Q: What is the target?

A: Bacterial 6-carboxy-5,6,7,8-tetrahydropterin synthase. Every structure and outcome here is a computational prediction, not an experimental measurement.

Q: Here is the target sequence: MIIRREYRFEASHQLTRHPGRCQRLHGHSYRFLVDVEGPIERDQEMVLDFEDLDRIVGEEVLARLDHYHLNDVIDYPTAEWIAVWIWRALAPRLPGLRRVELFEMDGASVIYRGEDPDAR

And the starting 91-residue minibinder: GKNYRLYSDGESQFYEIAERLARELSDEYELEMFANERFLFFLVKSPEGRENSFFVSFDGRYYLLKFNNKEVFKLRSREELVRKVKELLRR

Predicted starting complex, target first:
């Protein structure tokens, strides 16, 4: 069974290799979805308590990205590399982590499932 | 003209704050600023080349100012915010 939770953060970035508007300083209200897969555990009849999920995401992601200039946290902060960064921050504490989906704007997202981002 | 660039997604309180900061600081400093409905981020470069970053948001009661991704200040008004920015630039 999969549970899903939505989170948001405010951040700025610059993409110096990109032609056009993304070379300039700009920012987004980022939104991301975290999917955790597992059985319904008998002790609480839950895959994972949403309060525990919120604490982990708050500590590992929001405390480190929210109100940051992302270039100071992530080497080249495209939506793809932000999604990879979020996955890597969460995976050690979320063994059932299945998917991260990141939105810079409504209607367009990057979906990352833990594959090797440097694979050809 | 003034030595600043201000990028915006439209009119907001953060755009107004950015315009004020530009008026008060751009004679002495070089500024690059982004404002939207939710926050202001700006970089300030001194004549000596020292660069500082500021992230400003509003929680409904206080302006939250993050200085160089580390120090966070709660400020009651735009006036306090501008004074704090000037103070931090003099460090």
């Amino acid at each position: 069974m999969i549970i899903r939770r939505e989170y948001r953060f405010e951040a700025s970035h610059q993409l110096t290799r990109h032609p056009g508007r993304c070379q300039r300083l700009h920012g987004h209200s980022y939104r991301f979805l975290v999917d955790v897969e597992g059985p319904i555990e008998r002790d609480q009849e839950m895959v994972l308590d949403f309060e525990d999920l919120d604490r982990i995401v708050g500590e590992e992601v929001l405390a480190r990205l929210d109100h940051y200039h992302l270039n100071d946290v992530i080497d080249y902060p495209t939506a793809e590399w932000i999604a990879v960064w979020i996955w890597r921050a969460l995976a050690p504490r979320l063994p059932g982590l299945r998917r991260v989906e990141l939105f810079e704007m409504d209607g367009a997202s990057v979906i990352y499932r833990g594959e090797d981002p440097d694979a050809r | 003209g003034k030595n600043y660039r201000l990028y915006s997604d439209g009119e907001s309180q953060f755009y107004e704050i950015a315009e004020r900061l530009a008026r008060e600081l751009s004679d002495e400093y070089e500024l690059e600023m982004f404002a939207n409905e939710r926050f202001l981020f700006f970089l300030v470069k001194s004549p000596e080349g020292r660069e500082n970053s500021f992230f400003v948001s509003f929680d409904g009661r206080y302006y939250l100012l993050k200085f160089n991704n580390k120090e966070v200040f709660k400020l009651r008004s735009r006036e306090e915010l501008v004074r704090k920015v000037k103070e931090l630039l003099r460090r």

Where does it sit?

A: Across the target's strand residues Glu10 to Ser12 and His26 to Ser29, loops bearing Arg24, Leu25 and Asp66 to His69, and helical Asp72. Each trial alters the binder and is compared with the parent, the best design so far.

Q: Could Phe34→Tyr cost the binder some grip?

A: No, the predicted grip stays about the same. Both rings, on the binder's second strand, lie against the target's Leu25, His26 and Gly27. Tyrosine adds a hydrogen bond to the Gly27 backbone without evident benefit, so the parent stands.

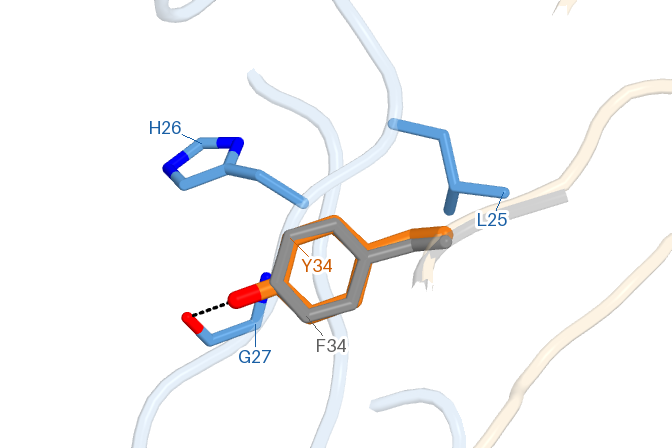
Phe34→Tyr beside target Leu25, His26 and Gly27, with the old side chain gray, the new orange and the target's residues blue. These views use one predicted model apiece and draw its polar contacts as dashes; the description keeps to bonds found in a majority of the models.

Q: Is the Asn36→Arg variant worse at binding than the parent?

A: Yes, it is predicted to be far worse. This loop asparagine only grazes the target's Gly27, and with arginine the binder cannot be placed reliably. A long, charged side chain may not fit here.

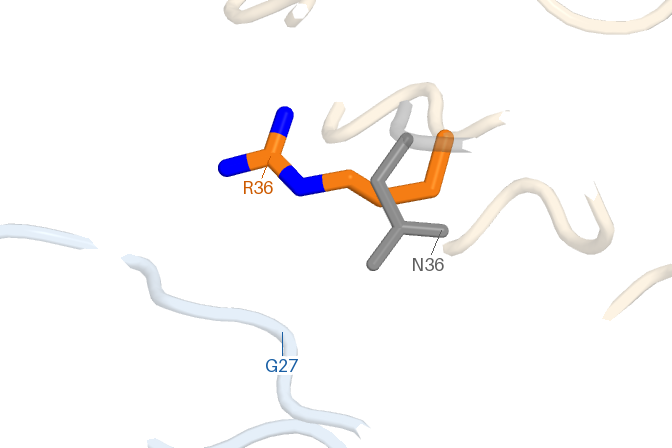
Asn36→Arg near target Gly27.

Q: Does Arg38→Asn leave affinity intact?

A: Yes, predicted affinity holds, and the parent stays. In this loop, asparagine keeps arginine's contact with the target's Glu10 and hydrogen bond to Ser29. It gives up the salt bridge to Glu10, which therefore seems dispensable.

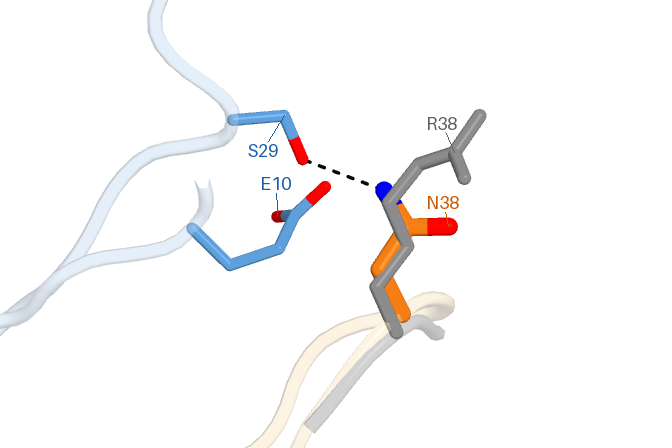
Arg38→Asn with target Glu10 and Ser29.

Q: Could Phe39→His, Phe55→Leu and Ser57→Thr together loosen the grip?

A: Yes, the modelled grip loosens greatly, leaving the binder's placement uncertain. In the parent, loop residue Phe39 covers the target's Glu10, Ala11 and Gly27. On the fourth strand, Phe55 meets target Glu10, Ala11, His67 and Tyr68, while Ser57 hydrogen-bonds to His67. Losing both phenyl rings probably removes useful nonpolar surface, but no single change can be blamed.

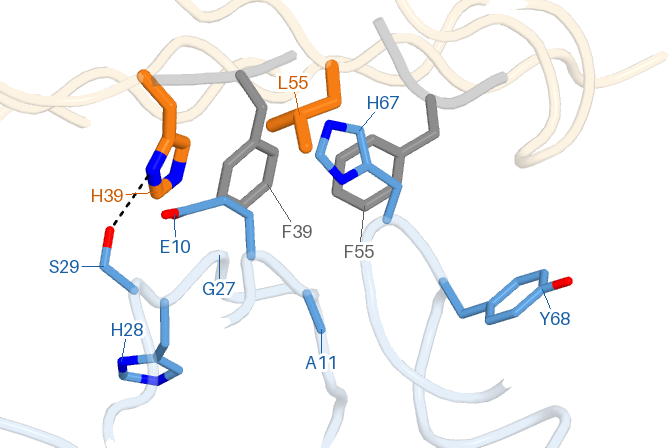
Phe39→His and Phe55→Leu amid target Glu10, Ala11, Gly27, His67 and Tyr68.

Q: Does a variant with Glu32→Arg, Phe34→Tyr and Phe55→Trp bind worse?

A: Yes, far worse by prediction, with no dependable arrangement. Tyr34 was tolerated alone, so suspicion falls on reversing the charge of Glu32, a second-strand residue touching the target's Leu25, or enlarging the ring at 55.

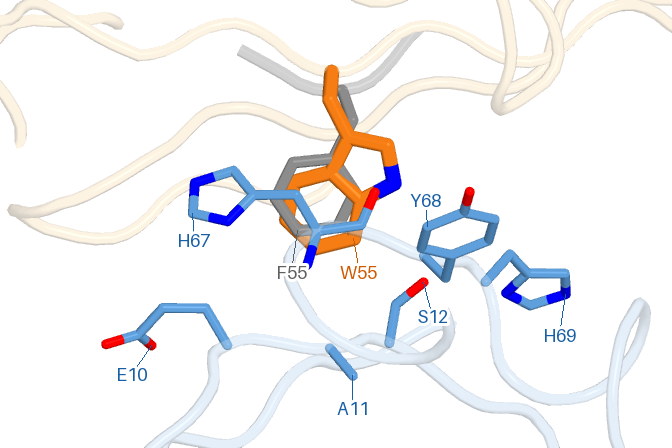
Phe55→Trp among target Glu10 to Ser12 and His67 to His69.

Q: Does affinity survive Asn36→Asp?

A: No, predicted affinity drops, and the binder's position becomes unclear. Aspartate is about asparagine's size, so bulk cannot explain both losses here. Perhaps either charge is unwelcome near the target's Gly27, or asparagine supports the binder's loop.

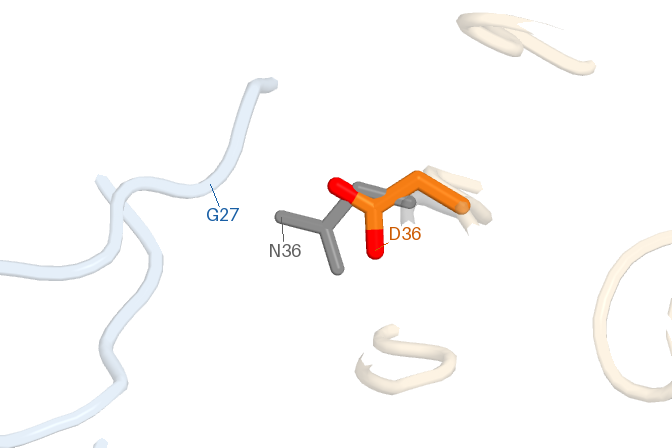
Asn36→Asp near target Gly27.

Q: Could Phe34→Tyr, Leu43→Arg and Lys66→Arg cost some grip?

A: No, the predicted grip tightens, and this becomes the parent. On the third strand, Leu43 had no lasting target contact, whereas Arg43 hydrogen-bonds to the target's Gln14 and His69. On the fifth, Lys66 bonded to the target's Asp66 backbone; Arg66 instead bonds to the His67 backbone and rests against Tyr68. Tyr34 keeps the old ring's neighbours, while the binder's Phe39 gains target Ser12 and Phe55 loses Glu10. Since Tyr34 alone made little difference, the arginines' long reach and hydrogen-bond donors plausibly help, though neither is isolated here.

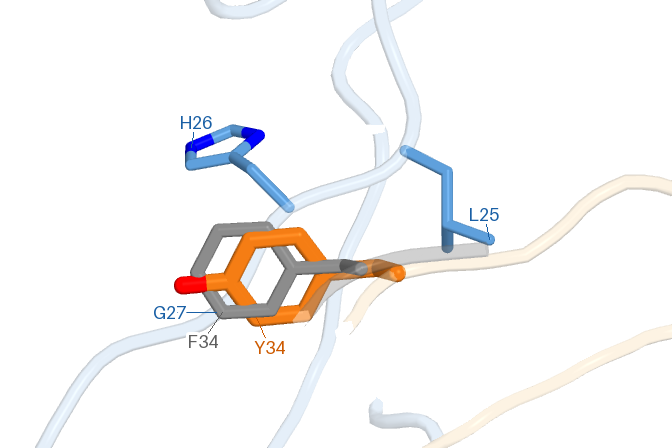
Phe34→Tyr against target Leu25, His26 and Gly27.

Q: Is Asn69→Ser worse for binding?

A: No, it is predicted to be better, and is carried forward. Both versions of this loop residue touch the target's Tyr68 and Asp72 and hydrogen-bond to Asp72. The contacts don't explain the gain.

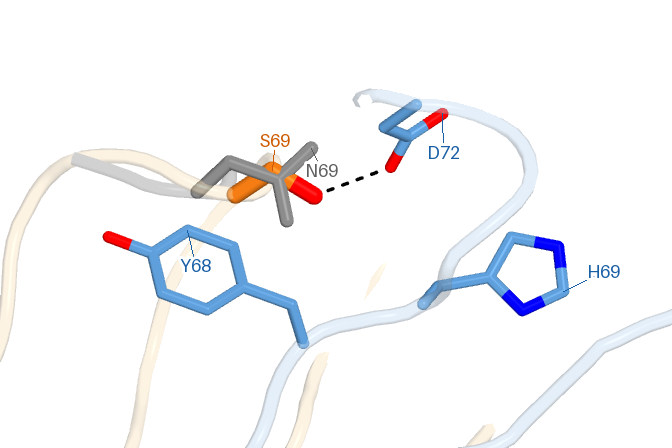
Asn69→Ser with target Tyr68, His69 and Asp72.

Q: Does Phe39→Leu preserve affinity?

A: No, computed affinity falls. Leucine still touches the target's Glu10 and Ala11 but loses Ser12 and Gly27, suggesting that a broad, flat ring covers this patch better. New contacts from the binder's Phe55, Leu64 and Arg66 to target His67 don't compensate.

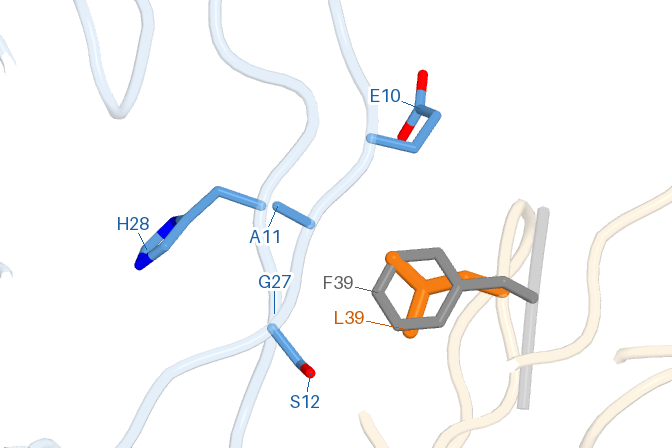
Phe39→Leu beside target Glu10 to Ser12, Gly27 and His28.

Q: Could Ser57→Ala weaken the hold?

A: No, the modelled hold strengthens, making this the parent. Ser57 now touches the target's His67 without its original hydrogen bond, and alanine keeps that contact. Shedding an unpaired hydroxyl may make burial easier. The gain comes despite the binder's Arg38 losing its salt bridge to target Glu10 and its bond to Ser29.

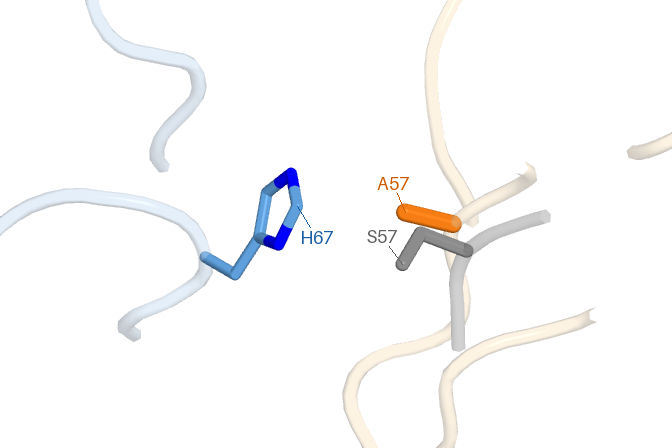
Ser57→Ala next to target His67.

Q: Is the variant combining Glu32→His, Tyr34→Ser and Phe39→Thr a poorer binder?

A: Yes, it is predicted to be far poorer, with no trustworthy placement. Small polar side chains replace the rings covering the target's Leu25 to Gly27 and Glu10 to Ser12, probably leaving gaps. The part played by position 32, beside target Leu25, cannot be separated out.

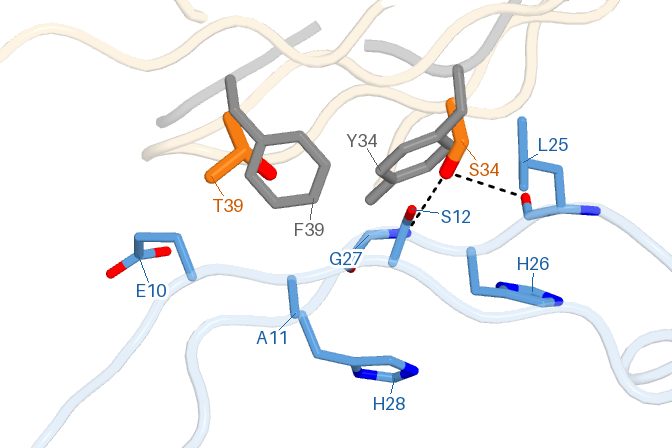
Tyr34→Ser and Phe39→Thr facing target Glu10 to Ser12 and Leu25 to His28.

Q: Does Arg66→Lys leave affinity intact?

A: No, predicted affinity drops sharply. Lysine bonds to the target's Asp66 and His67 backbones but loses arginine's packing and hydrogen bond with Tyr68. The binder's Ser69 also packs less against target Asp72, though Arg38 regains its salt bridge. With the charge unchanged, arginine's flat guanidinium group against the ring seems to be what matters.

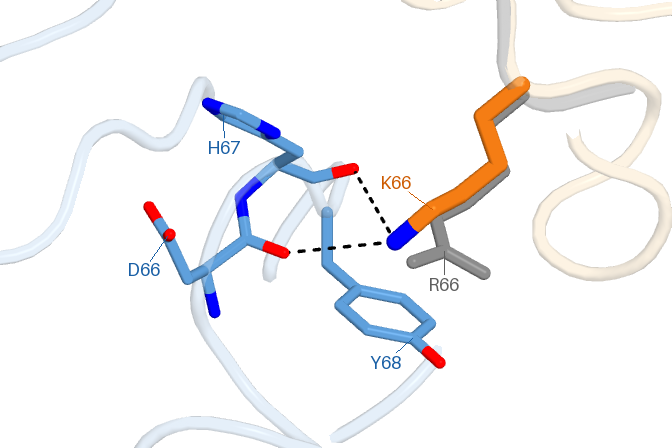
Arg66→Lys with target Asp66, His67 and Tyr68.

Q: Could Met33→Ile cost any grip?

A: No, the expected grip is much as before, and the parent remains. Either hydrophobic side chain at this second-strand position merely brushes the target's Leu25.

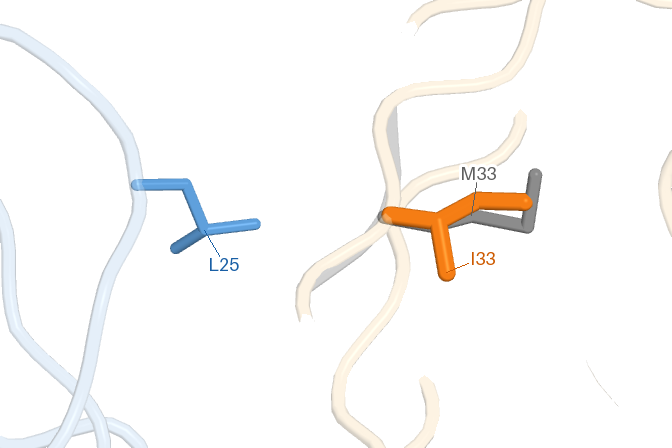
Met33→Ile near target Leu25.

Q: Is the Gln13→Glu variant worse at binding?

A: No, the two are comparable in prediction, so the parent stays. This position in the binder's first helix has no persistent target contact either way, which probably explains why the charge is tolerated.

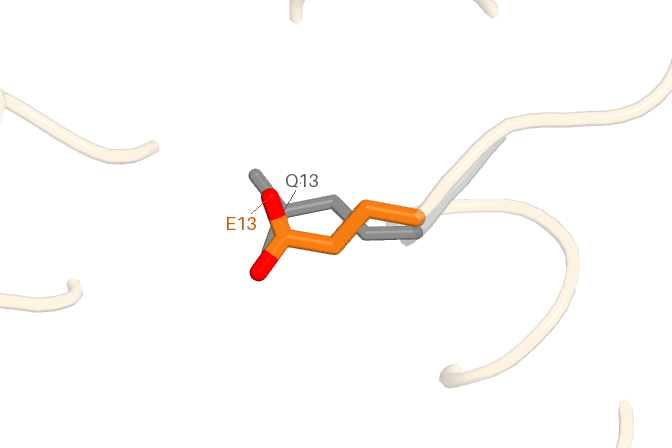
Gln13→Glu, with no target residue close enough to draw.

Q: Do Tyr34→Arg, Phe41→Leu and Arg66→Asn together preserve affinity?

A: No, modelled affinity plunges, and how the binder sits is uncertain. The changes remove the ring over the target's Leu25 to Gly27, the third-strand ring touching its Ser12, Leu25 and His69, and the arginine against its Tyr68. Any could contribute.

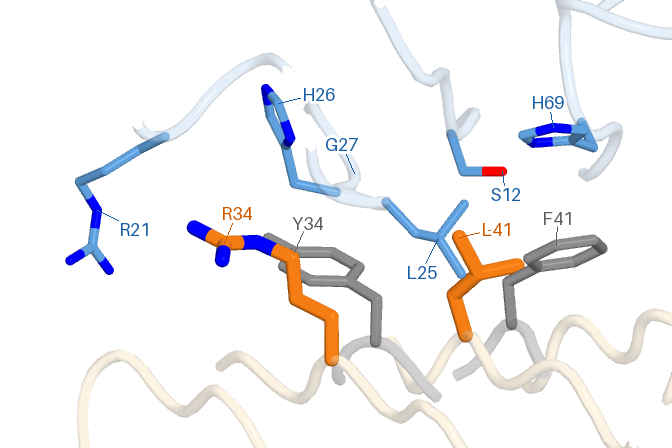
Tyr34→Arg and Phe41→Leu amid target Ser12, Leu25 to Gly27 and His69.

Q: Could Phe39→Tyr loosen the grip?

A: Yes, the predicted grip loosens greatly. Tyrosine hydrogen-bonds to the target's Ala11 and His28 backbones, and the binder's Arg38 recovers its bonds to Glu10 and Ser29. But the ring no longer packs against target Ala11, Ser12 or Gly27. Accommodating the hydroxyl may displace it, and as with leucine, less coverage accompanies a worse result.

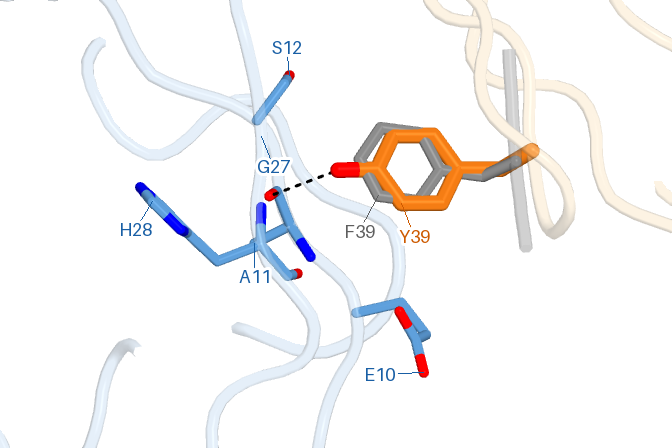
Phe39→Tyr beside target Glu10 to Ser12, Gly27 and His28.

Q: Which design comes out best?

A: The one carrying Phe34→Tyr, Leu43→Arg, Lys66→Arg, Asn69→Ser and Ser57→Ala. It is predicted to bind far better than the start, with a confidently modelled interface.

Its sequence is: GKNYRLYSDGESQFYEIAERLARELSDEYELEMYANERFLFFRVKSPEGRENSFFVAFDGRYYLLRFNSKEVFKLRSREELVRKVKELLRR

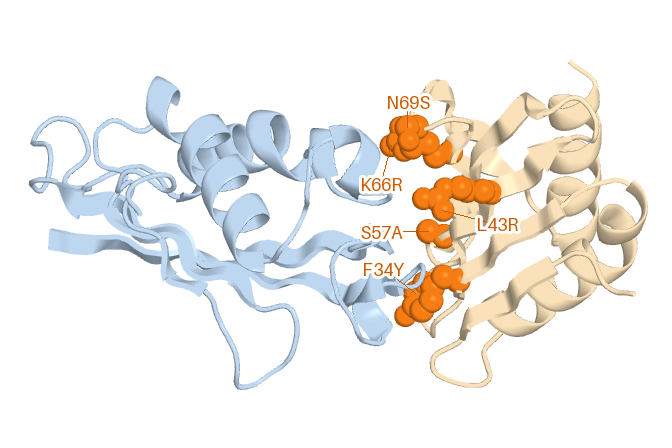
The final complex, target pale blue and binder pale orange, with side chains that differ from the start as orange spheres.

Q: What does this target want from a binder?

A: The predictions favor an aromatic face: phenylalanine at binder position 39 over the target's Glu10 to Ser12 and Gly27, and phenylalanine or tyrosine at 34 over its Leu25 to Gly27. The binder's Phe41 and Phe55 extend that face, though they were only replaced alongside other changes.

Around it, they favor arginine at 66 against target Tyr68, alanine at 57 beside His67, and serine at 69 bonding to Asp72. Arginine at 43, reaching target Gln14 and His69, belongs to an improving combination but is untested alone.

They disfavor arginine or aspartate at binder position 36, leucine or tyrosine at 39, lysine at 66, and replacing several rings at once. The salt bridge to target Glu10 appears optional, and extra hydrogen bonds seem a poor trade for close packing.